User: What chemical problem does this site on the stefin-3-like protein from Dasyatidae pose?

Model: Its strands and loops mix greasy side chains with charged and polar groups. A binder must cover the former without leaving the latter buried and unpaired. The structures and binding effects here, however plausible, are only predictions.

User: The target is: MSSTVLKADDKVKDILTKVRPAVEKKCSQKATSFEPIEYRVSEVIGTMYLVKVDTGFTHNYLHVEIYDSPCGGPFLVAQAENNMRNDHLVPLVWRE
The starting minibinder is: GGYIYYIALIMNYVILLVIDKETGEPVEIDIWRVNRKNKKSVKRAIRKAYRILRKKYGVKPKDLPPVIEDKDYQ

A model of the two together, with the target as the first chain:
């Protein structure tokens, strides 16, 4: 839906908190910080969030995709590690 | 009773959502990874969602929901 990057706010902080255990379980390195920086949203039936997360390392920003359905969730659907702070926040792509 | 069915294409995911109409609770949430630039990939995921609706929930072909997609997924 929106291609605009939004500064982290209370809404995305709440969403990220709910999936934090699942995100941390997948991380290769234990985070020393867990703060959302910015995000993009897509709202159709429920909301997909794409969130840039500061883990406390200059070489390990996460790009996390989270689905918050109208009646269940939020669910961690994917993440990518080892991004730089200024790496563009773009939807993750999958091969068949 | 009854169910409400949604199929959405959001970013690189196809999502099937089945909701109990009376309670508003989710009965099923399925998420398939797709390559949105590959129409076969998207079509395959949509067919999986339709198969579940037809076989598990008895939805007739004429009653299958449209796929609702986001407009700007870049």
């Amino acid at each position: 839906m929106s291609s605009t990057v939004l500064k982290a706010d209370d809404k995305v902080k709440d969403i990220l908190t709910k999936v934090r255990p699942a995100v941390e379980k997948k991380c290769s390195q234990k985070a020393t910080s867990f703060e959302p920086i910015e995000y993009r949203v897509s709202e159709v039936i429920g909301t997909m969030y794409l969130v840039k997360v500061d883990t406390g390392f200059t070489h390990n920003y996460l790009h996390v995709e989270i689905y918050d359905s109208p009646c269940g969730g939020p669910f961690l659907v994917a993440q990518a590690e080892n991004n730089m702070r200024n790496d563009h926040l773009v939807p993750l792509v999958w091969r068949e | 009773g009854g169910y409400i069915y949604y199929i959405a294409l959001i970013m690189n995911y196809v999502i099937l959502l089945v909701i109990d109409k009376e309670t508003g609770e989710p009965v099923e949430i399925d998420i398939w990874r797709v390559n949105r630039k590959n129409k076969k990939s998207v079509k395959r995921a949509i067919r999986k969602a339709y198969r579940i609706l037809r076989k598990k929930y008895g939805v007739k072909p004429k009653d299958l929901p449209p796929v609702i997609e986001d407009k700007d997924y870049q």

Is the binder mutant with I to V at position 31, E to H at 69 and D to V at 70 an upgrade?

Model: No, it's a large predicted downgrade. In the parent sequence, I31 packs against target Y67 and V77, E69 grazes target V44, and D70 hydrogen-bonds to target S42. The mutant has no reliable modelled placement, and no single swap can be blamed.

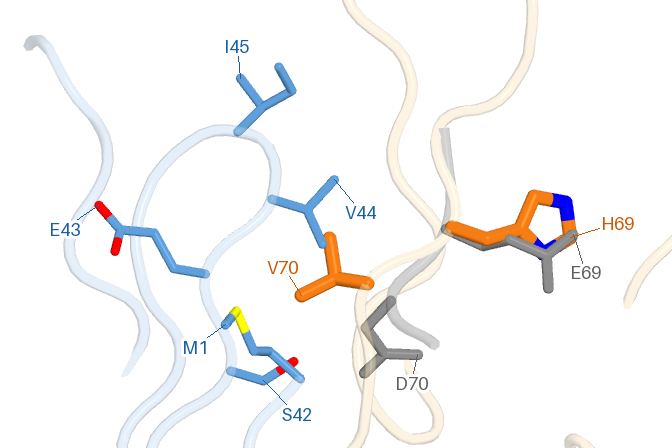
D to V at 70 and E to H at 69, overlaid on the parent's pose near target S42 and V44, with old side chains gray, new ones orange and target residues blue. Here and below, any dashes link polar atoms that lie close in one sampled model; some don't hold up in repeat predictions, and the text doesn't count them.

User: Is S to T at position 41 a gain or a loss?

Model: Seemingly neither; a predicted wash. This helix residue still touches target E96 but loses its hydrogen bond to it, suggesting that bond contributes little.

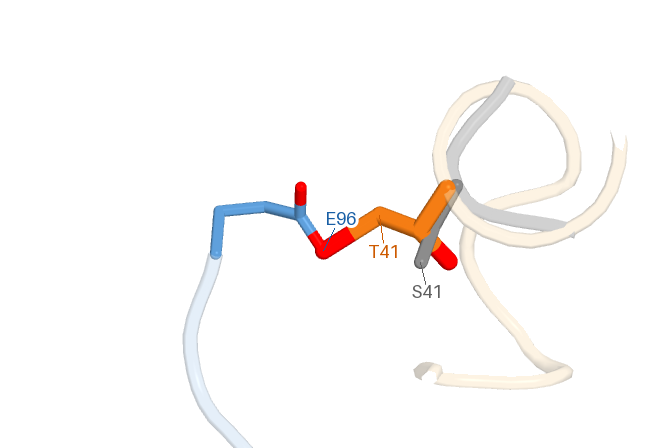
S to T at 41, beside target E96.

User: Would I regret ordering Y to F at position 73?

Model: No, predicted binding improves. In this loop, Y73 touches only target P91, while F73 also reaches M1, R40, V41 and S42. Without a hydroxyl needing water or a partner, the ring can probably settle further in. This becomes the parent sequence.

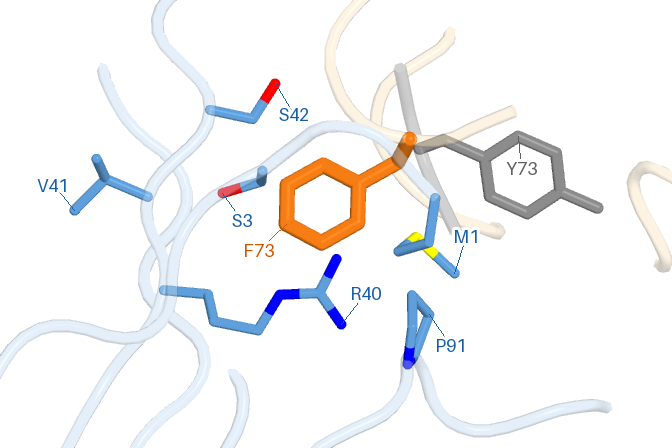
Y to F at 73, among target R40, V41, S42 and P91.

User: Are R to M at position 54, I to Q at 68 and E to D at 69 together an upgrade?

Model: Yes, a large predicted upgrade. Helix position 54 has no stable target contact either way, and 69 still grazes target V44. Q68 keeps target I45 but leaves V44. Meanwhile, binder F73 gains target L50, and binder Q74 forms a backbone hydrogen bond with target R40. The tail may sit better, though the credit can't be divided. All three swaps carry forward.

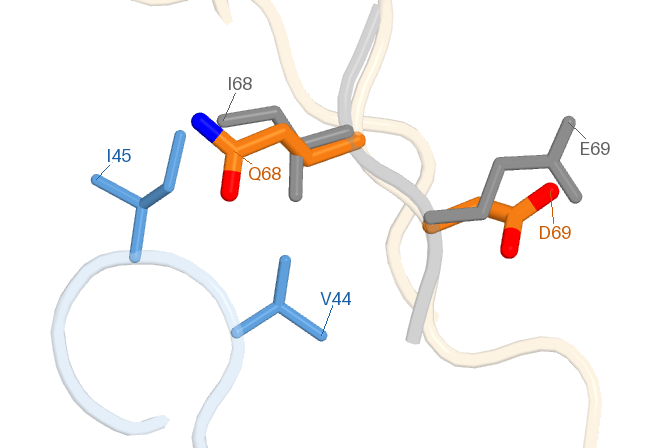
I to Q at 68 and E to D at 69, near target V44 and I45.

User: Gain or loss for W to F at position 32?

Model: Neither, by prediction. Both rings at this strand position lack lasting target contact, which probably explains the indifference.

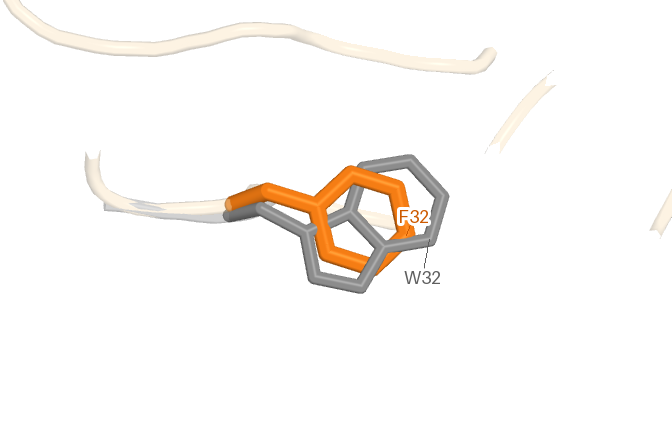
W to F at 32, with no target residue close enough to draw.

User: Would I regret L to F at position 17?

Model: Probably; predicted binding gets much worse. From the second strand, L17 rests on target P70 and C71. F17 keeps P70 and reaches I45 and S69, but both it and binder I19 lose C71. The larger ring may dislodge that target loop.

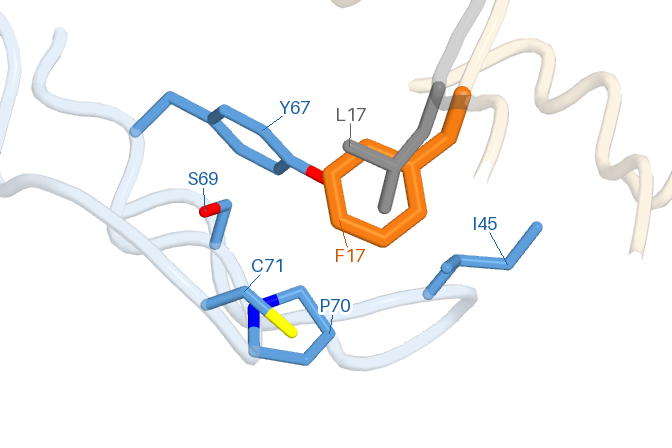
L to F at 17, near target I45, S69, P70 and C71.

User: Is R to Q at position 33 an upgrade?

Model: No, it's a large computed downgrade. Both residues touch target W94 from the third strand, so contacts don't explain it. Arginine's charge might suit the indole ring or nearby target E96, but that is conjecture.

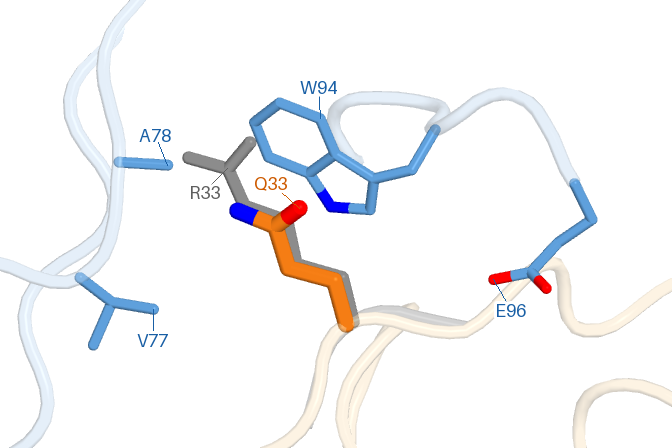
R to Q at 33, near target W94 and E96.

User: Does Y to F at position 13 gain or lose?

Model: It's predicted to lose heavily. F13 retains the second strand's packing on target M48, E65 and V77, but gives up Y13's hydrogen bonds to E65 and W94, along with its W94 packing. Unlike at 73, this hydroxyl has partners, and it seems to anchor the ring.

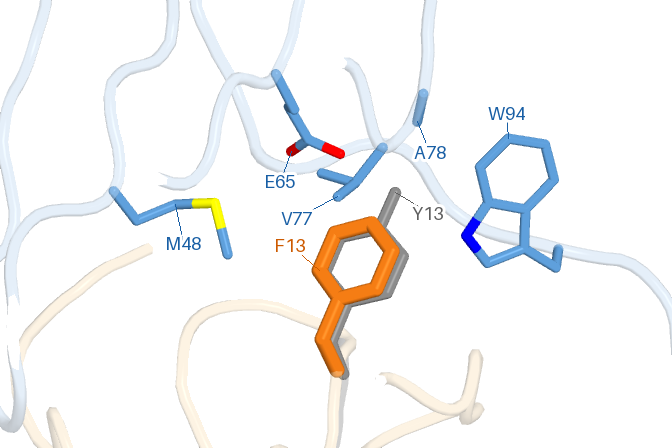
Y to F at 13, among target M48, E65, V77 and W94.

User: Is Q to L at position 68 something I'd regret?

Model: Probably; expected binding worsens. The loop residue trades target I45 for V44, binder D70 also gains V44, and binder L17 loses target C71. A greasier side chain may simply shift the fit unfavorably.

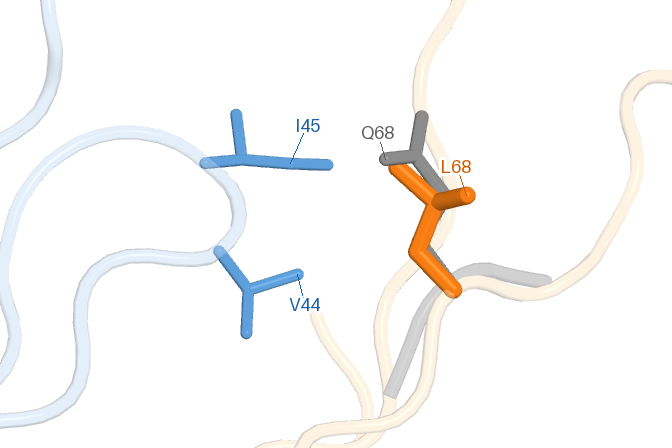
Q to L at 68, beside target V44 and I45.

User: Is F back to Y at position 73 an upgrade now?

Model: No, it's a large predicted downgrade. The ring loses target S3, R40, V41, S42 and L50, keeping only P91. Binder M11 also loses target P91, and binder Y13 loses target W94. This reinforces the inference that the pocket disfavors a hydroxyl.

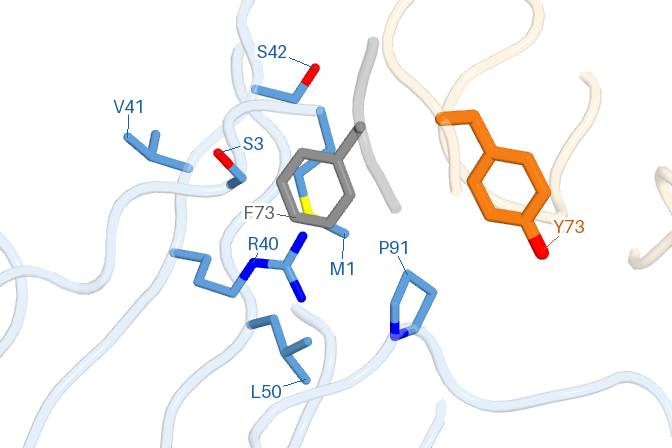
F to Y at 73, near target R40, S42, L50 and P91.

User: Gain or loss for Y to F at position 6?

Model: Seemingly a loss, as modelled. Either ring lies against target I45 from the first strand, so the contacts leave the hydroxyl's advantage unexplained.

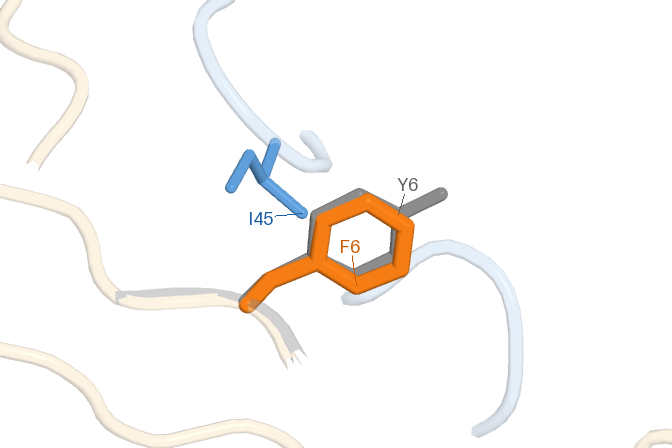
Y to F at 6, beside target I45.

User: Would I regret P to G at position 26?

Model: No, computed binding improves. P26 merely touches target C71, whereas G26 hydrogen-bonds to it, backbone to backbone. Glycine supplies flexibility and the amide hydrogen proline lacks, either of which could allow this. Binder L17 also gains target S69, and binder I29 gains C71. This is the new parent sequence.

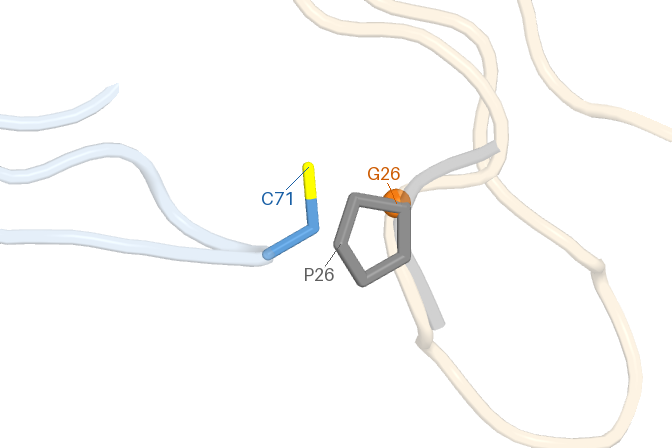
P to G at 26, beside target C71.

User: Is Q to Y at position 74 an upgrade?

Model: No, it's a predicted sideways move. This last residue keeps a backbone hydrogen bond with target S2, loses the one with R40 and gains packing on P91. Binder F73 adds backbone bonds with target S3 and R40 but leaves L50. The changes may cancel, and Q74 stays.

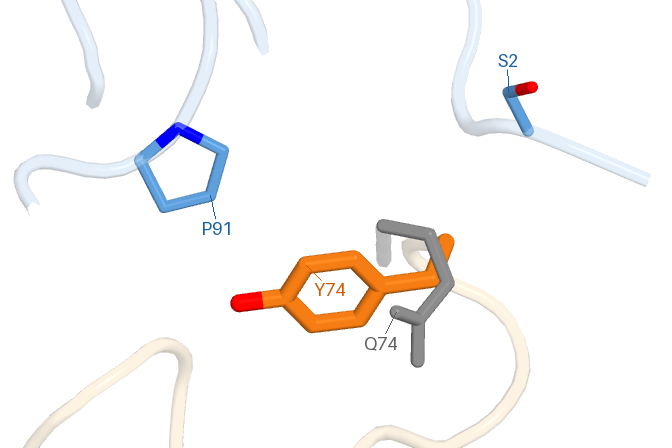
Q to Y at 74, near target S2 and P91.

User: Do I to L at position 31, V to Q at 34 and Q to R at 74 add up to a gain or a loss?

Model: A predicted loss. L31 keeps target Y67 but loses V77, position 34 grazes target V93 instead of W94 and E96, and R74 keeps its bond to target R40 but not S2. Binder Y13 also loses target W94 and its packing on E65. That disturbance could matter, but no swap is isolated as its cause.

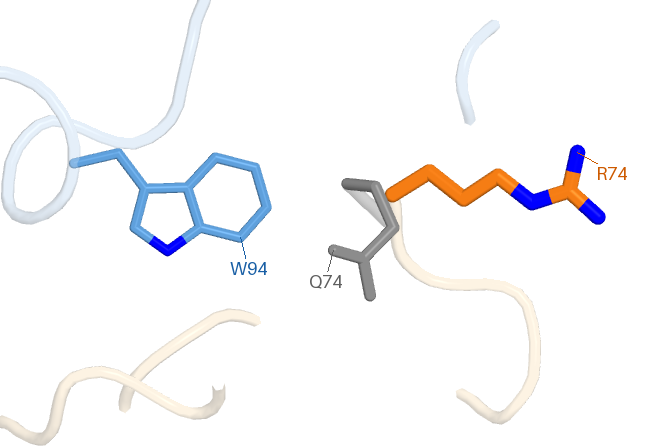
Q to R at 74, with target W94.

User: Would I regret N to Y at position 12?

Model: Probably; modelled binding gets much worse. From its loop, N12 hydrogen-bonds to target L92's backbone. Y12 instead packs on target P91, V93 and W94 and hydrogen-bonds to W94, while binder Y13 loses W94 and binder L17 loses target S69. Despite new contacts from binder M11, I31 and R33, the ring appears to displace better interactions.

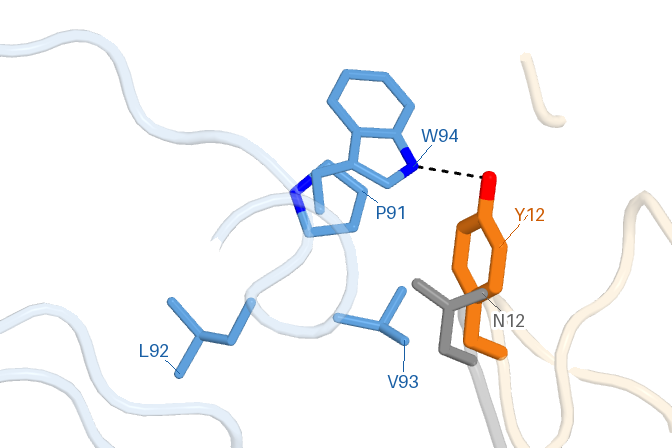
N to Y at 12, near target P91, L92, V93 and W94.

User: Are Y to F at position 5, I to V at 10 and L to E at 17 an upgrade?

Model: No, a predicted downgrade. Position 5 makes no lasting target contact, and V10 keeps target V44 and M48. E17 hydrogen-bonds to target Y67 and S69 but leaves P70. Binder G26 loses its bond to target C71, and binder Q68 moves from target I45 to V44. Burying a charge may be costly, though the three effects can't be separated.

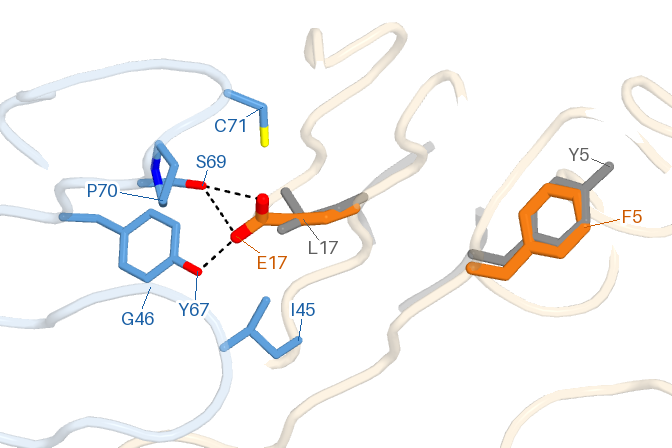
L to E at 17 and Y to F at 5, with target I45, Y67, S69 and P70.

User: Which design comes out best overall?

Model: The one carrying G26, M54, Q68, D69 and F73. It has a confidently modelled interface and is predicted to bind far better than the start.

Its sequence is: GGYIYYIALIMNYVILLVIDKETGEGVEIDIWRVNRKNKKSVKRAIRKAYRILMKKYGVKPKDLPPVQDDKDFQ

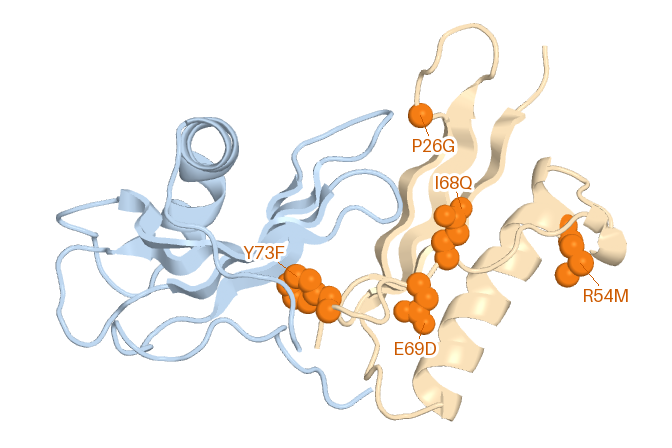
The final complex, with the target pale blue, the binder pale orange and side chains that differ from the start as orange spheres.

User: So what does this target want from a binder?

Model: The predictions favor hydrophobic strands with precisely placed polar groups. Binder I10, I15, I29 and I31 cover target V44, M48, Y67, F75 and V77, though none is tested alone. Position 13 wants tyrosine, bonding to target E65 and W94, beside a small polar N12 reaching target L92's backbone. Position 73 wants phenylalanine between target R40, L50 and P91. Target C71's loop favors leucine at binder 17 and glycine at 26. Binder Y6, R33 and Q68 are also preferred, for less certain reasons, while 32, 41 and 74 tolerate the single swaps tried.

The predictions argue against bulky rings at binder 12 or 17, a hydroxyl at 73, and extra contacts that cost Y13 its hold on target W94.